The site on this bacterial helicase posed a mixed chemical problem: a binder had to cover exposed aliphatic and aromatic side chains while also accommodating the charged residues and backbone groups around them. All structures and binding outcomes described here were estimated computationally, and none was measured.

Target sequence: MQIRLFTIPIGDSGAAQQEMNVFLRSNRVLEVEQQLVHGDHGACWCFCVRYLEHSFPAAQEGRTKVDYRQVLDEATFKKFAHLRDIRKQVAAQEGVSAYVVFTDEELAALARLEEITVTNMLGIRGIGEKKVERFARFFLSDTERDETSEVADR

Starting minibinder sequence: SRYEKAFQEILQIAEGDPELREHIKQLYDIMVDLLEGQNENILENFLKNMRKHVAEFLKAKQQ

Structure prediction before any mutation:
């Protein structure tokens, strides 16, 4: 996940607006925050855009519907479906796209784990320390969640 | 579109500032076009934030 900042003047926005347009067309946007400020040089919009720079095969496959019911065994699929419900709630609470939390491919990988732990999540492609710090606590197994203070150095 | 009502409310808040109002029209059209295809939560939050910050900006400007 990356951050791009734009400053777009109200009265003379042409070049700055065009730069942001090209950027938004070329990248997967995860979150947009903006603030309208006034200063010595006039009013402007300050944009903070969170976006996905990496192109994963799964991200490109997001245009193709994957039937995880046929890819996962029944027990794993039930866990996957539960994790998708959690992702939906977390995404809504955080005001972000579901991709910002975890992709469907990442949730399928989580569902395949015998137990979802911080260590195991970090082993999944696309799940880094920042994602874990922000979102992992909502997806930990009930046993792991109850024992979070007891998580040894391993 | 379903965002049109939110957009018109923002324009009404900015009625007293023609330059800002014109910029809001252009920004809305561009951002709807770019974000609508990605995720509706992003666009909904964008419009909510726009309304909030336009209102706050104009309130501060009057003081």
């Amino acid at each position: 996940m990356q951050i791009r900042l734009f400053t777009i003047p109200i009265g003379d926005s042409g070049a700055a607006q065009q730069e942001m347009n090209v950027f938004l067309r070329s990248n997967r946007v995860l979150e947009v925050e903006q603030q309208l400020v006034h200063g010595d040089h006039g009013a402007c919009w300050c944009f903070c855009v969170r976006y996905l720079e990496h192109s994963f095969p799964a991200a490109q496959e997001g245009r193709t519907k994957v039937d995880y019911r046929q890819v996962l065994d029944e027990a794993t699929f039930k866990k996957f479906a539960h994790l998708r419900d959690i992702r939906k709630q977390v995404a809504a609470q955080e005001g972000v796209s579901a991709y910002v939390v975890f992709t469907d491919e990442e949730l399928a990988a989580l569902a395949r784990l015998e137990e979802i732990t911080v260590t195991n999540m970090l082993g999944i492609r696309g799940i880094g320390e920042k994602k874990v710090e922000r979102f992992a606590r909502f997806f930990l197994s009930d046993t792991e969640r109850d024992e979070t203070s007891e998580v040894a150095d391993r | 579109s379903r965002y049109e009502k939110a957009f018109q409310e923002i324009l009404q808040i900015a009625e007293g500032d023609p330059e800002l109002r014109e910029h809001i029209k252009q920004l809305y059209d561009i951002m709807v076009d770019l974000l609508e295809g990605q995720n509706e939560n992003i666009l909904e939050n964008f419009l909510k934030n726009m309304r909030k910050h336009v209102a706050e900006f104009l309130k501060a400007k009057q003081q």

Initially, the binder's second and third helices lay across target Ile10, Leu24, Leu36, Trp45 and Phe47. Each design was compared with its parent sequence, the best obtained up to that point.

The first design had tyrosine in place of Asn39, a binder loop residue that grazed target Ser97. Carrying it, the binder was predicted to be weaker than its parent. The tyrosine contacted target Val29 and hydrogen-bonded to its backbone, but binder Leu20 lost target Leu36, suggesting that the ring disturbed the fit elsewhere.

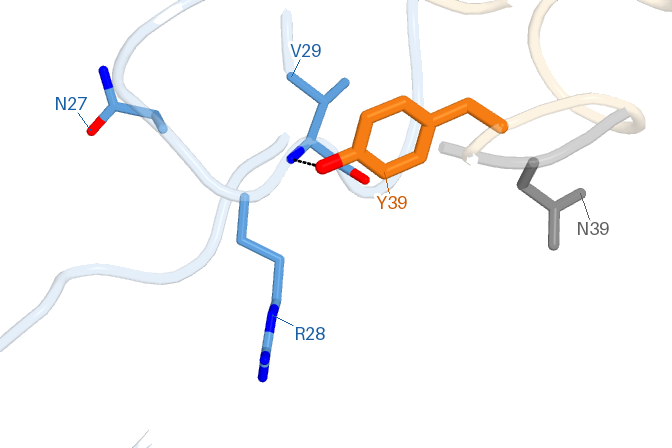
Tyrosine (orange) in place of Asn39 (gray, overlaid on the new pose), beside target Asn27, Arg28 and Val29 (blue). These views use one predicted model apiece and draw its polar contacts as dashes; a bond that most other predictions lack is treated as absent in the text.

Serine in place of Asp29 altered a second-helix position with no steady target contact. The change impaired predicted binding. Serine made no lasting contact either, so the interface offered no explanation.

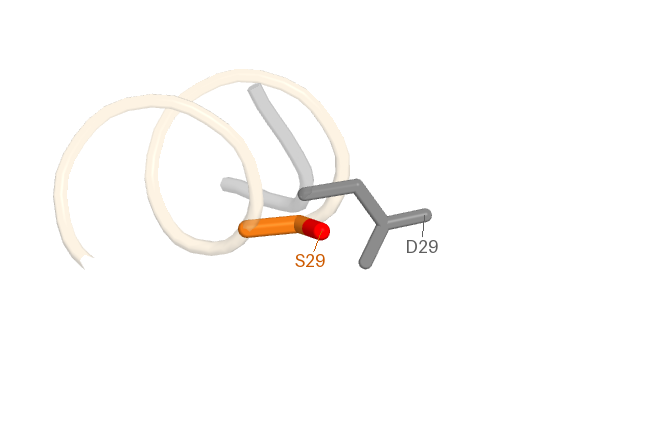
Serine in place of Asp29, with no target residue near enough to show.

Glutamine in place of Met50 changed a third-helix residue resting on target Trp45. This yielded a modelled binder about equivalent to the parent. Glutamine kept that contact and hydrogen-bonded to target Gln34, perhaps offsetting the loss of a nonpolar side chain.

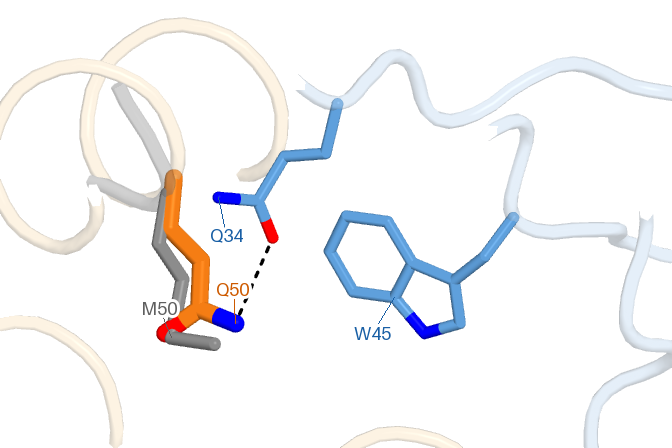
Glutamine in place of Met50, near target Gln34 and Trp45.

The next design combined serine in place of Glu19, methionine in place of Ile30 and tyrosine in place of Asn45. The original residues met target Ile10, Gln17 and, marginally, Gly95, respectively. The set was expected to weaken the complex greatly. No reliable pose emerged, and no single replacement could be blamed.

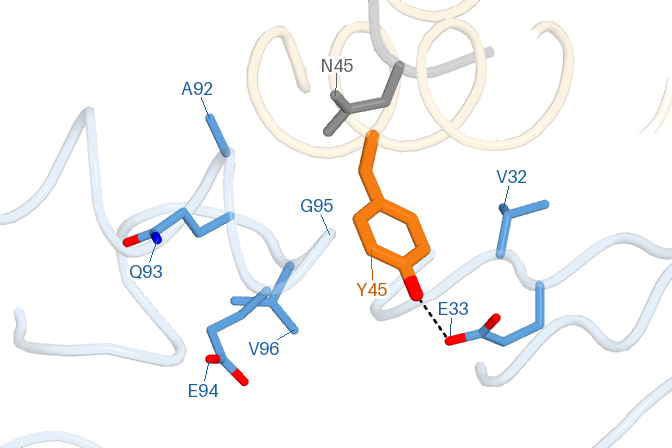
Tyrosine in place of Asn45, near target Val32, Glu33 and the Ala92 to Val96 stretch.

Aspartate in place of Asn39 put a charge on the loop residue that skimmed target Ser97. Relative to the parent, predicted binding improved greatly, and this design became the parent sequence. Aspartate formed a salt bridge with target Arg28 and a hydrogen bond with Ser97. Binder Gln38 also engaged target Asn27 and Arg28, and binder Met31 reached target Met20. A compact carboxylate probably suited this basic, polar patch and helped seat the loop.

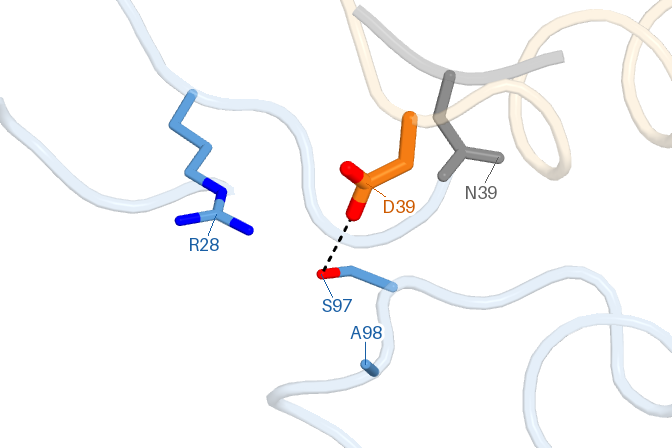
Aspartate in place of Asn39, with target Arg28, Ser97 and Ala98.

Glutamine in place of His23, methionine in place of Leu34 and tyrosine in place of Phe57 were introduced together. The histidine had hydrogen-bonded to target Trp45 and the Ile10 backbone, the leucine had touched target Asn21, Leu24 and Arg25, and the phenylalanine had covered target Leu36 to His38 and Ala43. Computed affinity came out far behind the parent's. The pose shifted, glutamine bonded to the target Pro9 backbone instead of Ile10, and binder Met31 lost target Met20 and Leu24. The displacement may have mattered more than any one side chain.

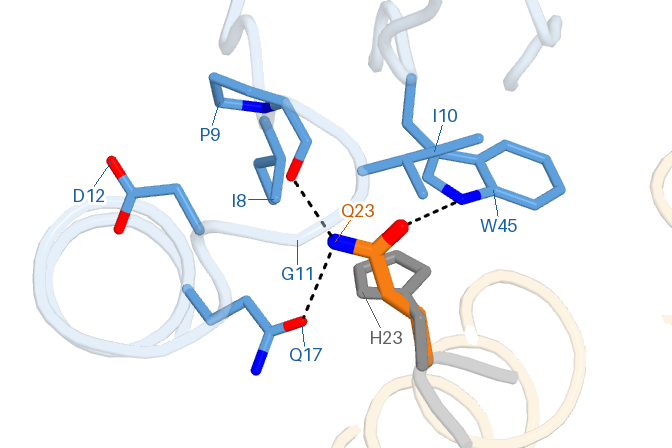
Glutamine in place of His23, near target Pro9, Ile10, Gln17 and Trp45.

Serine in place of Asn45 shortened a third-helix residue lying against target Gly95. Carrying it, the binder was predicted to be about as strong as its parent, which was retained. Serine preserved the contact, suggesting that either small polar residue sufficed.

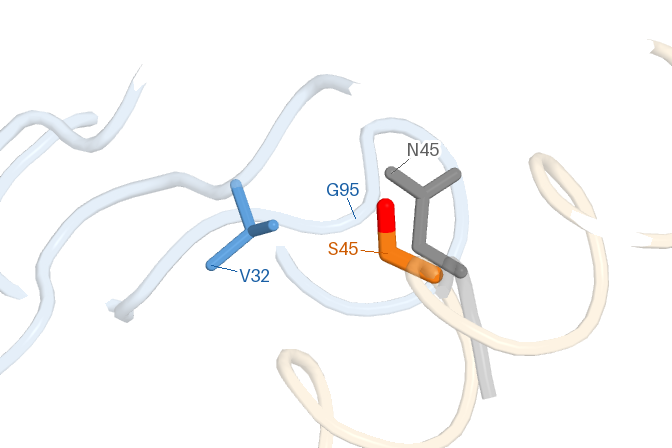
Serine in place of Asn45, near target Val32 and Gly95.

Another design carried asparagine in place of His23, arginine in place of Gln26 and tyrosine in place of Phe57. The histidine had engaged target Ile10 and Trp45, the glutamine had no steady partner, and the phenylalanine had lain against target Leu36 to His38 and Ala43. These changes boosted predicted binding, and all passed into the new parent sequence. Asparagine preserved histidine's hydrogen bonds, arginine added one to the target Ile10 backbone, and tyrosine added one to target His38. Extra polar bonding plausibly helped, but no replacement was isolated, and the same tyrosine had appeared in a much poorer combination.

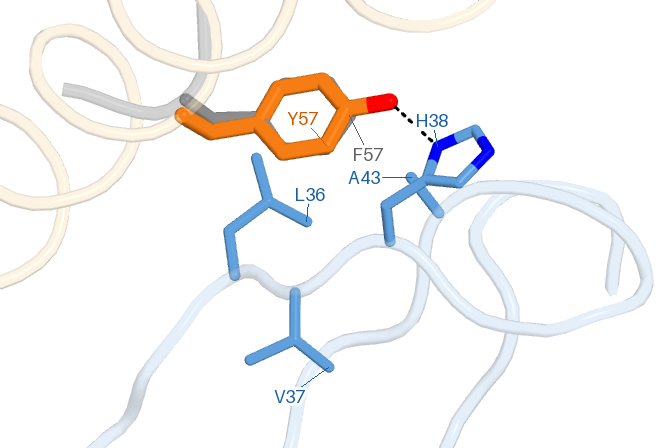
Tyrosine in place of Phe57, with target Leu36, Val37, His38 and Ala43.

Threonine in place of Asp33 changed a second-helix residue that only brushed target Arg25. This yielded a much looser modelled binder. Threonine made no steady contact, and binder Asn41 lost its bond to the target Val96 backbone. Lost charge attraction or the low helix propensity of threonine may have contributed, but contacts alone did not explain so large an effect.

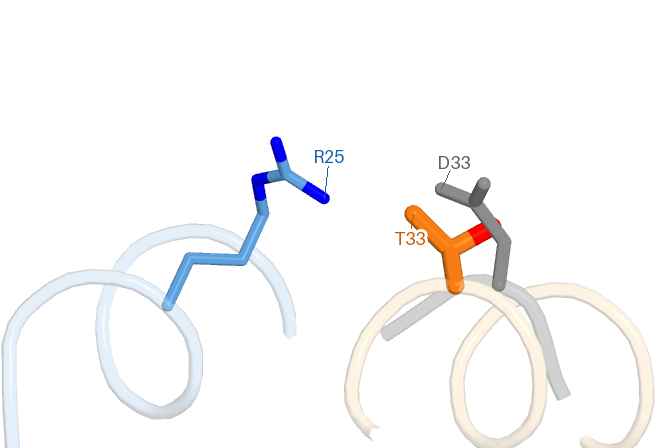
Threonine in place of Asp33, near target Arg25.

Glutamine in place of Met50, the residue against target Trp45, was revisited in the current parent. It was expected to weaken the complex. Glutamine touched target Gln34 and Trp45 without its earlier hydrogen bond, while several other contacts rearranged. Its polarity may have gone uncompensated this time.

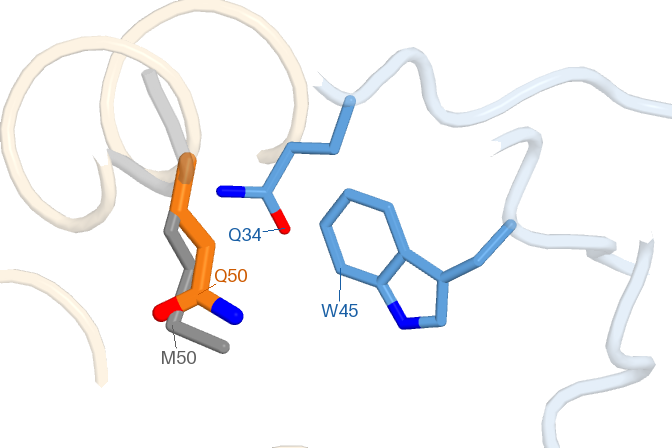
Glutamine in place of Met50, beside target Gln34 and Trp45.

Tyrosine in place of Asp39 removed the carboxylate, which in this parent rested on target Ser97 without a steady salt bridge. Predicted binding deteriorated. The ring hardly reached target Arg28 and Val29, binder Asn23 lost its bond to target Ile10, and binder Met31 lost target Met20 and Leu24. As before, a bulky loop residue appeared to unsettle distant contacts.

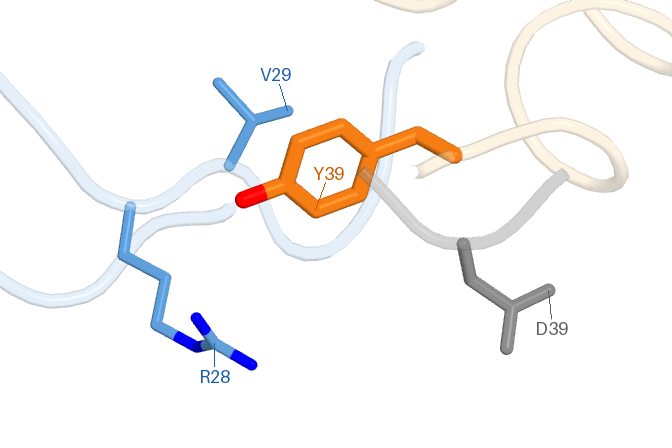
Tyrosine in place of Asp39, near target Arg28 and Val29.

Phenylalanine in place of Glu40, glutamine in place of Met50 and asparagine in place of His53 were combined in the third helix. The glutamate had no steady partner, the methionine met target Trp45, and the histidine touched target Gln35 and bonded to the Gln34 backbone. Computed affinity came out behind the parent's. Phenylalanine found no partner, while glutamine bonded to target Gln34 and asparagine to the Gln34 and Leu36 backbone. However, the pose moved and binder Gln38 and Asp39 lost contacts, which probably outweighed those gains.

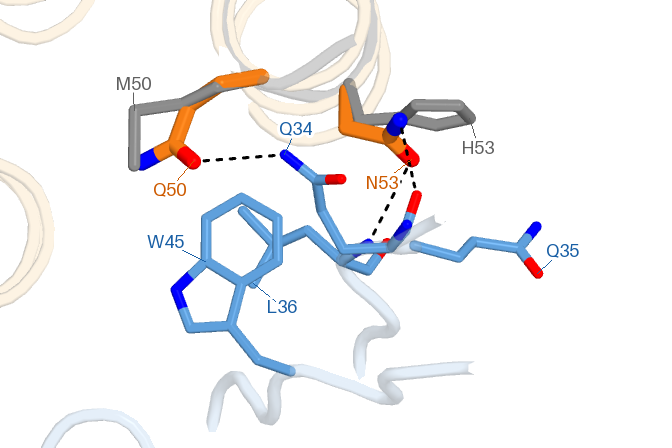
Asparagine in place of His53 and glutamine in place of Met50, with target Gln34, Gln35, Leu36 and Trp45.

Arginine in place of Asn49 lengthened a third-helix residue that lightly touched target Val32, Glu33 and Gln34. Carrying it, the binder was predicted to be weaker. Arginine formed salt bridges with target Glu31 and Glu33, so the contacts did not explain the decline. Exposed ion pairs often fail to repay the cost of desolvating and ordering their side chains.

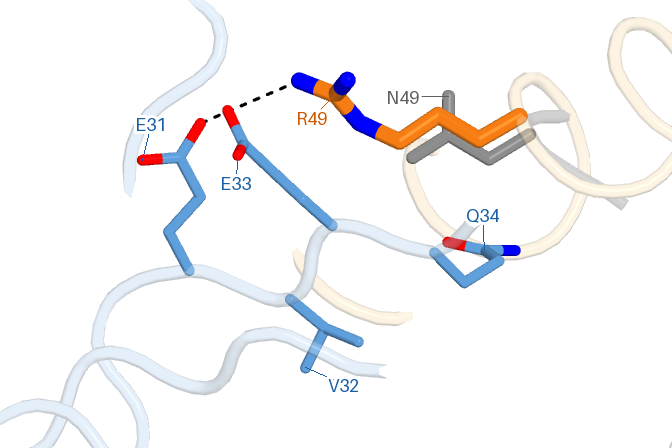
Arginine in place of Asn49, near target Glu31, Val32, Glu33 and Gln34.

A further design had glutamate in place of Asp33, asparagine in place of Phe46 and tyrosine in place of Asn49. The aspartate had grazed target Arg25, the phenylalanine had lain against target Gln34 and Phe47, and the asparagine had skimmed target Val32 to Gln34. The changes severely impaired predicted binding, leaving no dependable pose. Loss of aromatic packing was a plausible cause, though it was not tested alone.

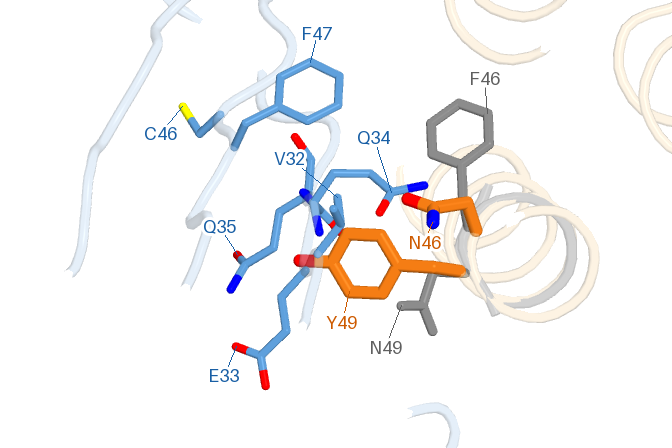
Asparagine in place of Phe46 and tyrosine in place of Asn49, overlaid on the parent pose near target Val32 to Gln35 and Phe47.

Leucine in place of Arg21 changed a second-helix residue without steady target contact. This yielded a modelled binder roughly equivalent to the parent, and it was not carried forward. Leucine also stayed clear of the target, consistent with a position outside the interface.

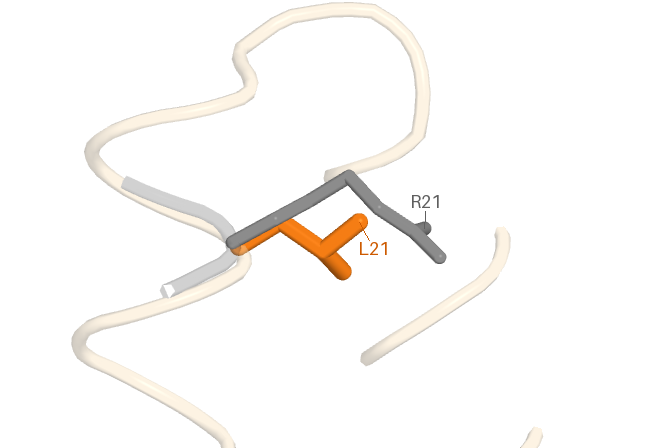
Leucine in place of Arg21, with no target residue within drawing range.

Lysine in place of Glu19, phenylalanine in place of Leu27 and valine in place of Phe46 were applied together. The glutamate had touched target Ile10, the leucine target Trp45 and Phe47, and the phenylalanine target Gln34 and Phe47. The combination was expected to weaken the complex greatly. Lysine still met Ile10, but the new phenylalanine missed Trp45, and valine touched target Val32 instead of Phe47. Poorer packing over the target's aromatic residues was a likely cause, although individual effects were unresolved.

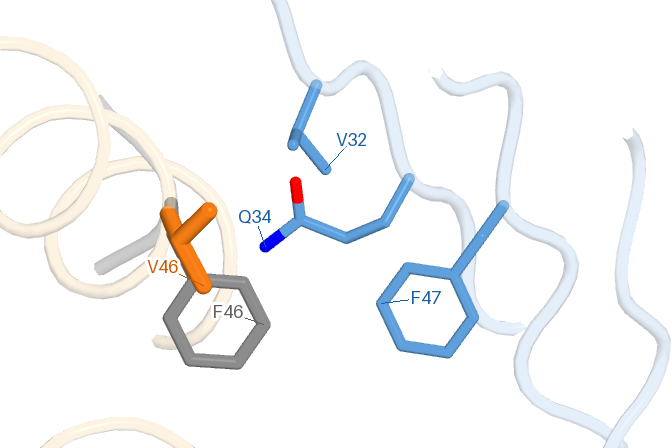
Valine in place of Phe46, near target Val32, Gln34 and Phe47.

Leucine in place of Arg26, arginine in place of Gln38 and glutamine in place of Asn41 altered residues that bonded to target backbone: at Ile10, at Leu24, Asn27 and Val29, and at Val96, respectively. Relative to the parent, predicted binding deteriorated. Leucine rested on target Gln17, and the other new side chains found no steady partner. The lost backbone hydrogen bonds probably contributed jointly.

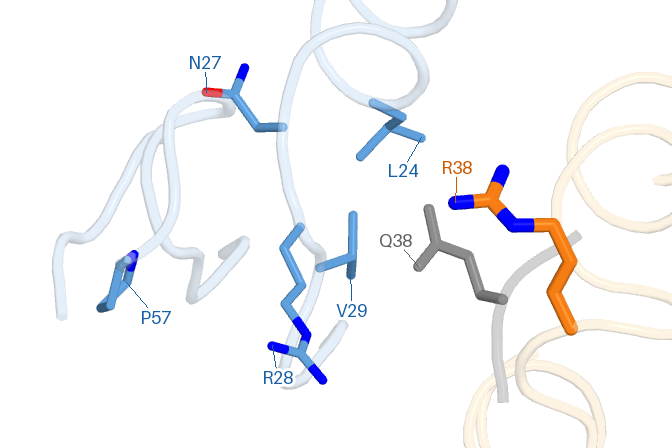
Arginine in place of Gln38, near target Leu24, Asn27, Arg28 and Val29.

The best design overall carried Asn23, Arg26, Asp39 and Tyr57. It had a confidently modelled interface and was predicted to bind far better than the starting sequence.

Its sequence was: SRYEKAFQEILQIAEGDPELRENIKRLYDIMVDLLEGQDENILENFLKNMRKHVAEYLKAKQQ

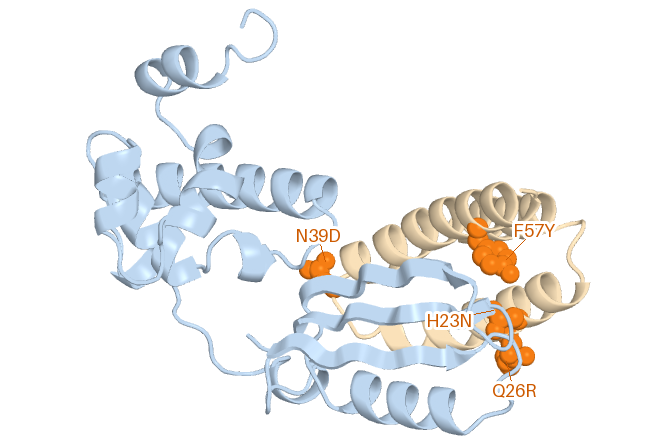
The final complex, with the target pale blue, the binder pale orange and the side chains differing from the start as orange spheres.

The predictions favored a nonpolar core, with binder Leu27, Phe46, Met50 and Val54 over target Trp45 and Phe47, binder Met31 and Leu34 on target Leu24, and an aromatic residue at binder position 57 beside target Leu36 to His38. Around it, they favored polar side chains able to reach target backbone, as binder Asn23, Arg26, Gln38, Asn41 and His53 did, although that evidence came from combined replacements. The clearest single preference was for a small acidic residue at binder position 39, near target Arg28 and Ser97. The predictions argued against tyrosine at binder position 39, serine at 29, threonine at 33 and arginine at 49, and glutamine at 50 was neutral at best. Designs that removed the ring of binder Phe46 or shifted the pose also fared poorly, and new hydrogen bonds or salt bridges did not by themselves ensure a predicted gain.